Client: Which surface of the target does this minibinder cover? The target is a DUF488 domain-containing protein from Enterobacterales.

Target sequence: MKTSCFSLYKGDGRISIARYAPRNTPAGYRIYNKLAPGSWFNSVSEAKYNELFRNEILAPLDPRRTWDELHAMTGGYEPVLLCWEKPGEFCHRHLVASWFEQELGVTVSEYDPKATPQQALF

Starting binder: SIDARGMSLRQIAELPYDDFMEGLRQYMAAQGQQQQEELSDDEFLGQAIAAMDEEEAALVYNAFMRAAREKRQQ

Here is the predicted structure of the unmutated complex.
């Protein structure tokens, strides 16, 4: 599983976890609203955002079930969770990545378009 | 009240929050969007970017977040 943004990752397995998403045609994506931030997404500090996201969004979810649901949505492609912010900017996709890593012992990395092709082909 | 007729999305994206939201509403109306019900600013943003390709939507979303942050810091 990887994370990225709408403007960067155009491949298979695209899943939006944004609260609001772009036109879904012709380049499509699946939607997983359970990982979208609440109505506070544009009105709080980063520290408060992290607190609200952990307590309201992540805490009610079962990480194994969430992982399995995301993989089922892509029909065999590696899921790539999308939101708007560029790599290195603050975004809830990084909280989701850390949550899966901590709870399941898996690796969830940010998509790197410059990654070595042999490593990227897995 | 701003008059955004003839402004591009890139020009609208540089406006402070209230002018940005009004300019975006005028822009979408000129694109043939039906009159919206009384939507909140974030709900209207959601409808607007759902009608845009990913490049235009990214420009508008990022401008919204910048303008909202600047308004909070006043």
């Amino acid at each position: 599983m990887k994370t990225s943004c709408f403007s960067l990752y155009k491949g298979d397995g695209r899943i939006s976890i944004a609260r609001y998403a772009p036109r879904n045609t012709p380049a499509g994506y699946r939607i997983y609203n359970k990982l979208a931030p609440g109505s506070w997404f544009n009105s709080v500090s980063e520290a408060k955002y992290n607190e609200l996201f952990r307590n309201e969004i992540l805490a009610p979810l079962d990480p194994r079930r969430t992982w399995d649901e995301l993989h089922a949505m892509t029909g065999g492609y590696e899921p790539v969770l999308l939101c708007w912010e560029k790599p290195g900017e603050f975004c809830h996709r990084h909280l989701v990545a850390s949550w899966f890593e901590q709870e399941l012992g898996v690796t969830v990395s940010e998509y790197d378009p410059k990654a070595t092709p042999q490593q990227a082909l897995f | 009240s701003i008059d955004a007729r003839g402004m591009s999305l890139r020009q609208i994206a540089e406006l402070p929050y209230d002018d940005f939201m009004e300019g975006l509403r005028q822009y979408m109306a000129a694109q043939g969007q039906q009159q919206q019900e009384e939507l909140s600013d974030d709900e209207f943003l959601g409808q607007a970017i759902a009608a845009m390709d990913e490049e235009e939507a990214a420009l508008v979303y990022n401008a919204f977040m910048r303008a909202a942050r600047e308004k909070r810091q006043q």

Consultant: It covers a patch of loops, including the target's R19 to R23, F41 to S43, and W84, mainly using its third and fourth helices. All structures and binding outcomes here are computed, not measured.

Client: With the starting design as the reference, what about M to W at position 52 and R to L at position 72?

Consultant: That mutant is less likely to bind, by the model. W52, in the loop between those helices, keeps the backbone hydrogen bond to the target's R23. L72 touches the target's S43 and V44 but cannot replace arginine's hydrogen bond to the N42 backbone, which may contribute.

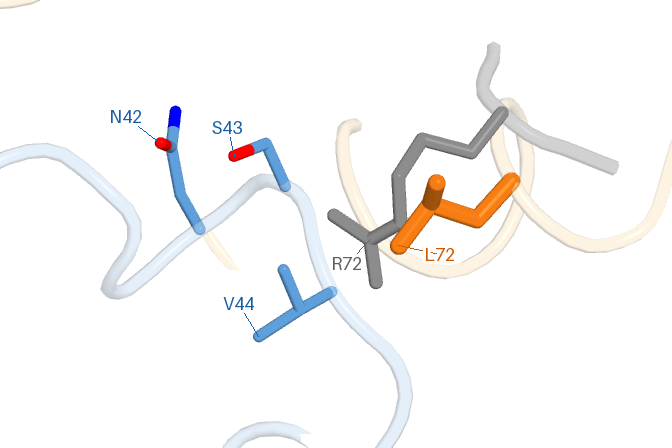
R to L at position 72, with the old side chain gray, the new one orange, and target N42, S43 and V44 blue. These views use one predicted model apiece and draw its polar contacts as dashes; some don't hold up in repeat predictions, and the text doesn't count them.

Client: And I to V at position 49 with E to W at position 54?

Consultant: These are expected to reduce affinity sharply. The shorter V49 loses the target's Y20 and A21. W54, early in helix 4, trades salt bridges with the target's K10 and R14 for packing against K10 and Y29. Lost packing at 49 or excess bulk at 54 could be responsible.

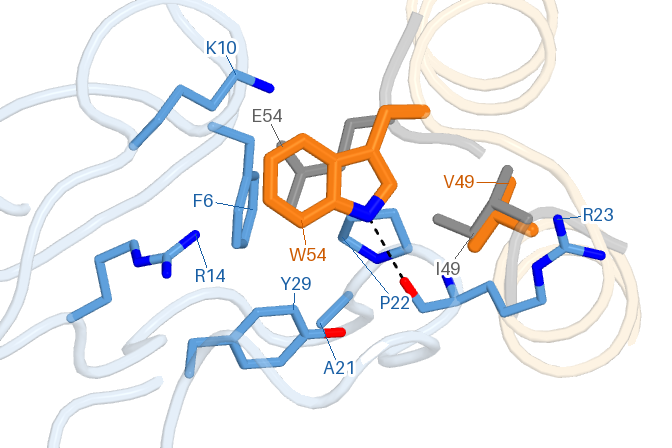
I to V at position 49 and E to W at position 54, near target F6, K10, R14 and P22.

Client: How about L to M at position 45 and A to Q at position 50?

Consultant: By the model, this mutant is more likely to bind, and it becomes the reference. In helix 3, M45 reaches the target's Y20, where leucine has no steady contact, while Q50 only grazes A21 to N24. The binder's Y61 also gains Y20 and a hydrogen bond to E85, so fuller coverage of the Y20 ring may help.

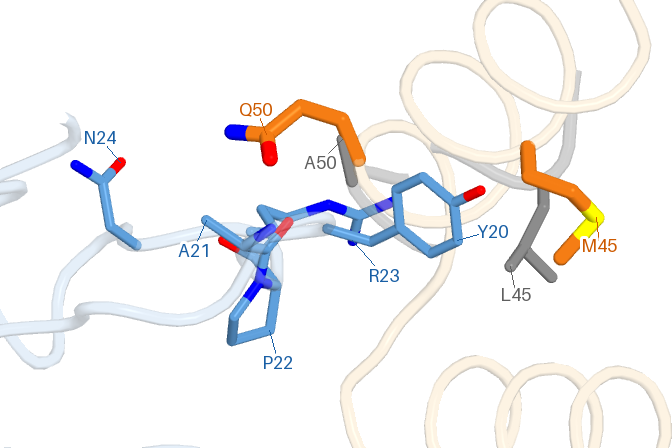
L to M at position 45 and A to Q at position 50, beside target Y20 to N24.

Client: What follows from G to E at position 46 and N to Q at position 62?

Consultant: Predicted affinity is about the same, so the reference stays. E46 rests against the target's Y20, which glycine hardly reaches, and Q62 brushes the target's K86. The added contact brings no evident gain.

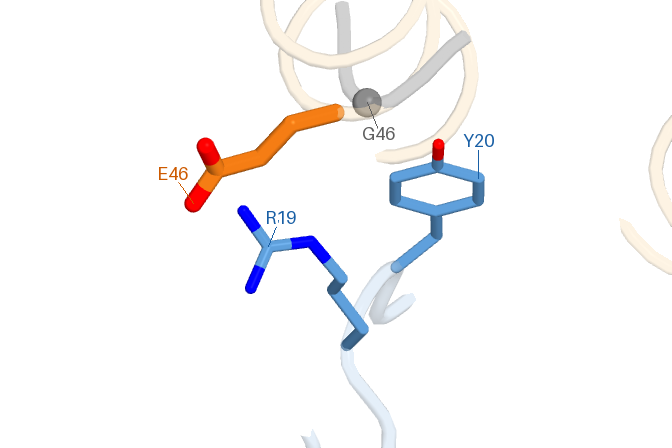
G to E at position 46, beside target R19 and Y20.

Client: What about D to M at position 42 and A to R at position 51?

Consultant: The mutant is much less likely to bind, by the model. In helix 3, D42 forms a salt bridge with the target's R19 and a hydrogen bond to Y20; methionine can make neither. The binder's M45, Y61 and F64 also lose Y20. R51 keeps the backbone hydrogen bond to the target's R23, so suspicion falls on position 42.

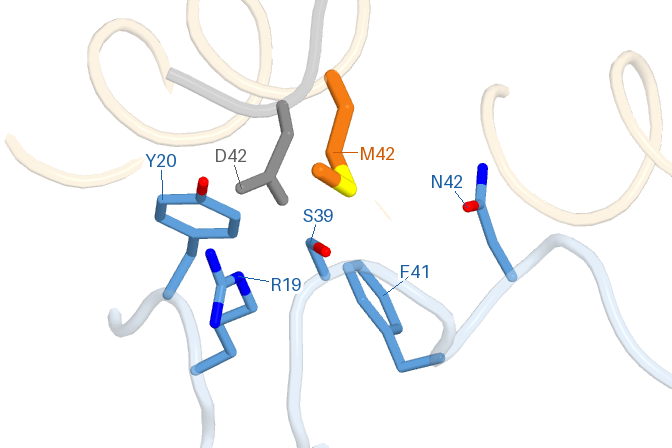
D to M at position 42, near target R19, Y20, S39 and F41.

Client: And D to Q at position 42 with M to W at position 65?

Consultant: This pair is expected to reduce affinity. Q42 hydrogen bonds to the target's R19 and Y20 but lacks the charge for a salt bridge. In helix 4, W65 keeps methionine's contact with the target's F41 but loses N42. Either change could matter.

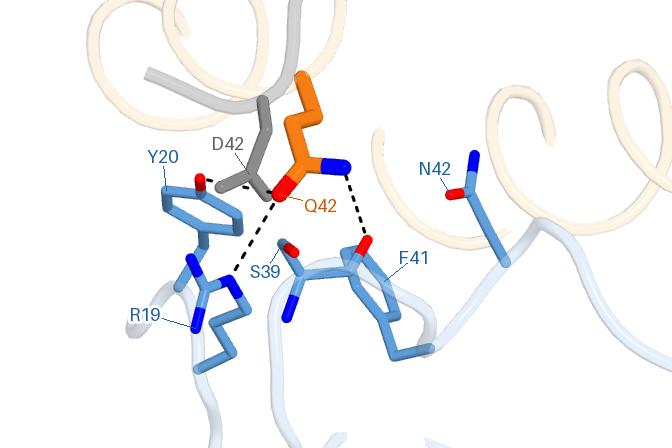
D to Q at position 42, near target R19, Y20, S39 and F41.

Client: Next, A to K at position 57 and F to K at position 64?

Consultant: Binding is far less likely, by the model, and the binder has no reliable placement. In the reference, A57 lies against the target's W84 and F64 against Y20 and N42. Long, charged side chains probably suit these ring-lined spots poorly.

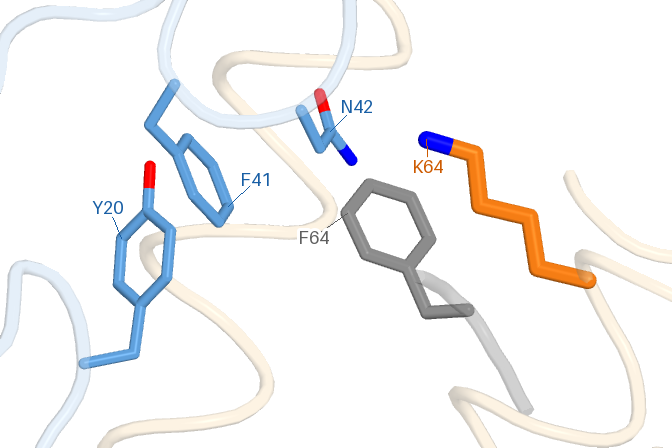
F to K at position 64, near target Y20, F41 and N42.

Client: How about D to Y at position 42, A to L at position 58 and F to R at position 64?

Consultant: Together they are expected to reduce affinity greatly, and the arrangement is too uncertain to read contacts. The mutant removes the acid facing the target's R19, enlarges a residue against W84 and puts a charge where F64 meets Y20. Any of these might be responsible.

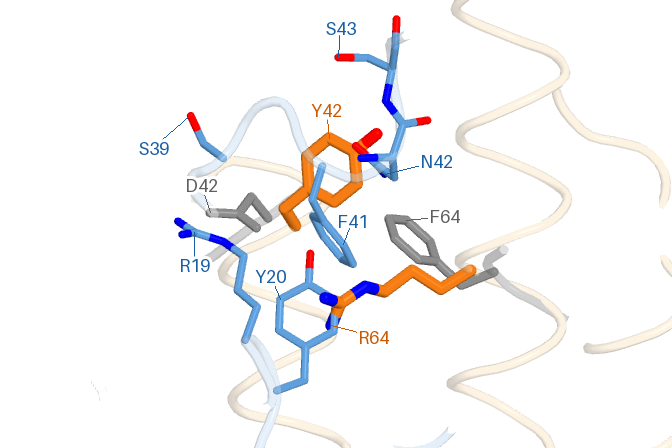
D to Y at position 42 and F to R at position 64, laid onto the reference pose near target R19, Y20 and N42.

Client: And D to E at position 42, D to G at position 53 and M to A at position 65?

Consultant: The model makes this mutant much less likely to bind. E42 keeps the salt bridge to the target's R19, yet the binder's M45, Y61 and F64 lose Y20, perhaps displaced by the longer acid. A65 gives up methionine's packing against the target's F41 and N42. G53 skims R23 as aspartate does, but may loosen the binder's loop.

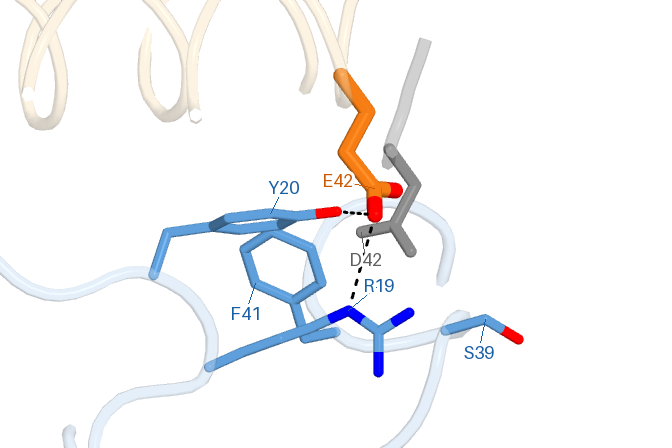
D to E at position 42, near target R19, Y20, S39 and F41.

Client: What about G to Q at position 46 with A to R at position 51?

Consultant: These are expected to enhance affinity, and both carry into the new reference. Q46 lies against the target's Y20 and hydrogen bonds to the R19 backbone, a bond neither glycine nor glutamate shows. R51 keeps alanine's backbone bond to the target's R23. That suggests Q46 helps, though it isn't isolated.

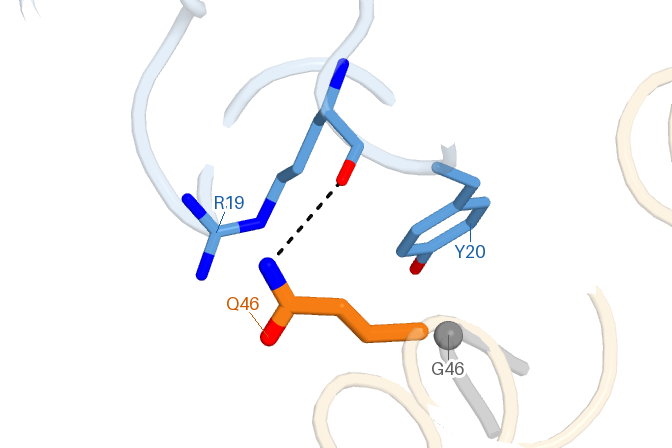
G to Q at position 46, beside target R19 and Y20.

Client: Then Q to M at position 46 and M to V at position 52?

Consultant: A large reduction in affinity is expected. M46 still touches the target's Y20 but cannot hydrogen bond to R19, and the binder's D42 loses its hold on both. V52 retains a backbone bond to the target's R23. The polar network around R19 seems the likelier cause.

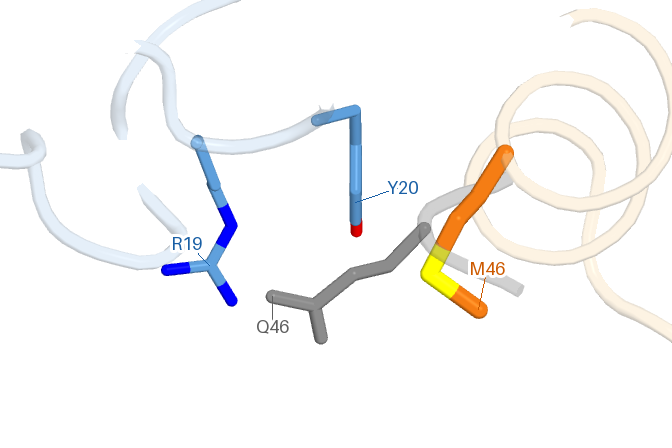
Q to M at position 46, beside target R19 and Y20.

Client: And R to W at position 51 with A to M at position 57?

Consultant: This mutant is far less likely to bind, by the model. W51 loses the bond to the target's R23, and M57 keeps W84 but loses P22. The binder's Q50 and M52 also lose their backbone bonds, so the added bulk may push this stretch away from the target.

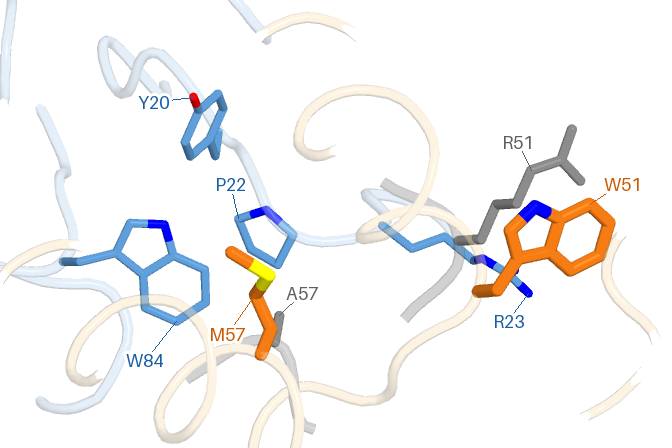
R to W at position 51 and A to M at position 57, near target P22, R23 and W84.

Client: How about Y to G at position 61 and F to L at position 64?

Consultant: They are expected to reduce affinity. Y61 spans the target's Y20, W84 and E85 and hydrogen bonds to E85, whereas glycine only grazes W84. L64 keeps the target's Y20 but loses N42. New hydrogen bonds elsewhere apparently cannot make up for the missing rings.

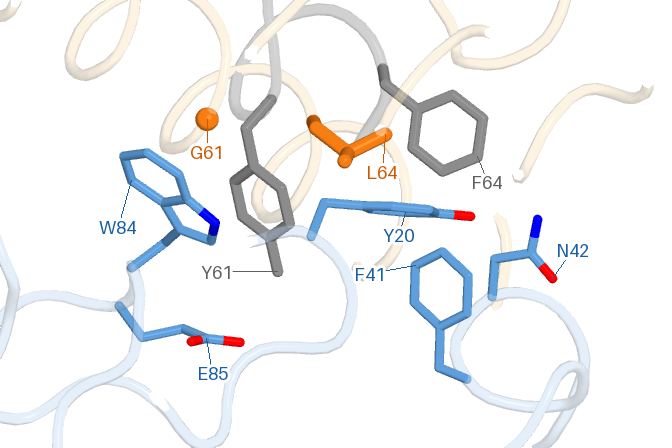
Y to G at position 61 and F to L at position 64, near target Y20, N42, W84 and E85.

Client: What of M to L at position 45, A to E at position 58 and K to L at position 71?

Consultant: The likelihood of binding is essentially unchanged, by the model, and the reference stays. L45 now touches the target's Y20 too, so methionine seems dispensable. E58 keeps the target's W84 and adds a salt bridge to K86, without net benefit. Position 71 makes no lasting contact either way.

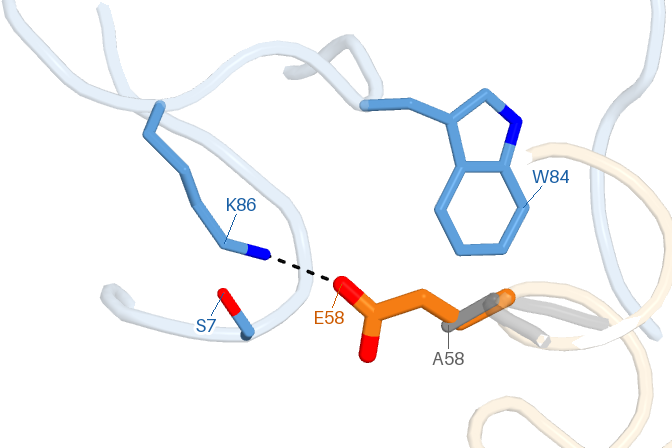
A to E at position 58, near target S7, W84 and K86.

Client: And D to L at position 53, Y to F at position 61 and F to E at position 64?

Consultant: These are expected to reduce affinity severely, with no dependable binding arrangement. Position 53 is peripheral in the reference, but F61 lacks the hydroxyl that bonds to the target's E85. Every mutant with a charge at 64 loses its placement, which hints that this site needs a hydrophobic residue.

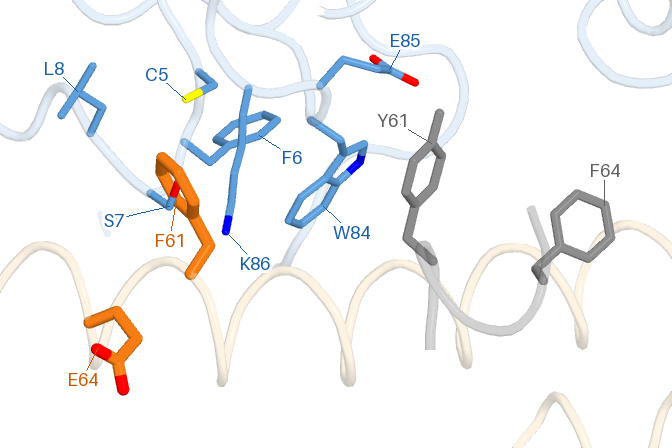
Y to F at position 61 and F to E at position 64, laid onto the reference pose, with target F6, W84 and E85.

Client: What about Q to A at position 50, E to V at position 54 and A to G at position 57?

Consultant: This mutant is more likely to bind, by the model, and becomes the reference. A50 keeps the backbone bonds to the target's A21 and R23. V54 gives up the salt bridges to K10 and R14 and nestles against the target's F6 and S7, while G57 hardly reaches W84. Smaller side chains may let the binder settle better, though the credit cannot be divided.

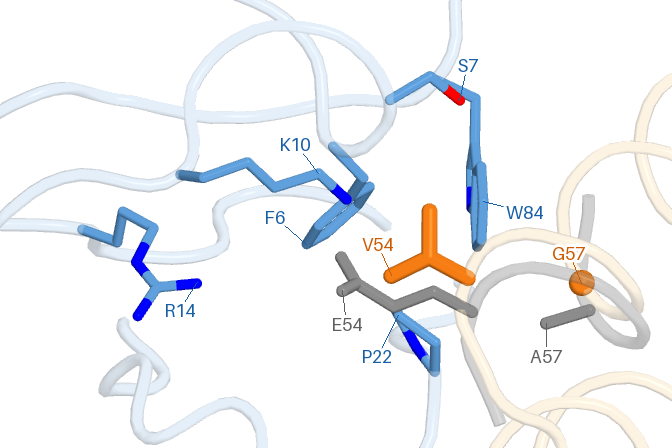
E to V at position 54 and A to G at position 57, near target F6, S7, P22 and W84.

Client: And A to D at position 50 with V to I at position 54?

Consultant: Affinity is expected to fall. D50 gains a salt bridge to the target's R23, and the larger I54 reaches P22, T25 and W84. However, binder positions 50, 51 and 52 all lose their backbone hydrogen bonds, which plausibly outweighs the new contacts.

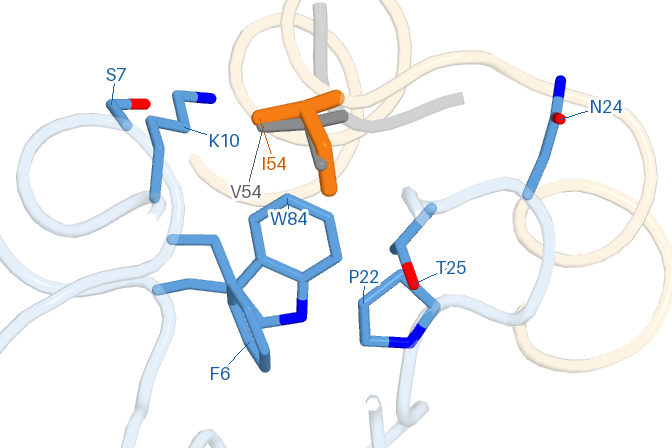
V to I at position 54, near target F6, P22, T25 and W84.

Client: Which design comes out best overall?

Consultant: The current reference, which has a confidently predicted interface and is far more likely to bind than the start, by the model. It carries M45, Q46, R51, V54 and G57, with position 50 back to alanine.

Final binder: SIDARGMSLRQIAELPYDDFMEGLRQYMAAQGQQQQEELSDDEFMQQAIARMDVEEGALVYNAFMRAAREKRQQ

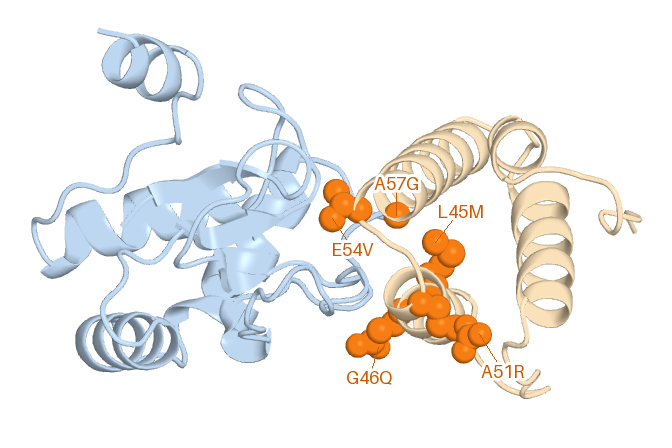
The final complex, with the target pale blue, the binder pale orange and side chains that differ from the start as orange spheres.

Client: So what does this target want from a binder?

Consultant: Most substitutions come in groups, so individual preferences are inferred. The predictions favor aspartate at binder position 42 and glutamine at 46, facing the target's R19 and Y20, with hydrophobic residues at 45 and 49 covering the Y20 ring. Positions 50 to 52 should keep their backbone bonds to the target's A21 and R23, and 54 and 57 do best small.

Further along helix 4, they favor the binder's Y61 among the target's aromatic rings and bonded to E85, with F64, M65 and R72 around the target's N42. They argue against replacing D42, putting charge at 64, adding bulk at 51, 54 or 57, and gaining a salt bridge at the cost of backbone hydrogen bonds.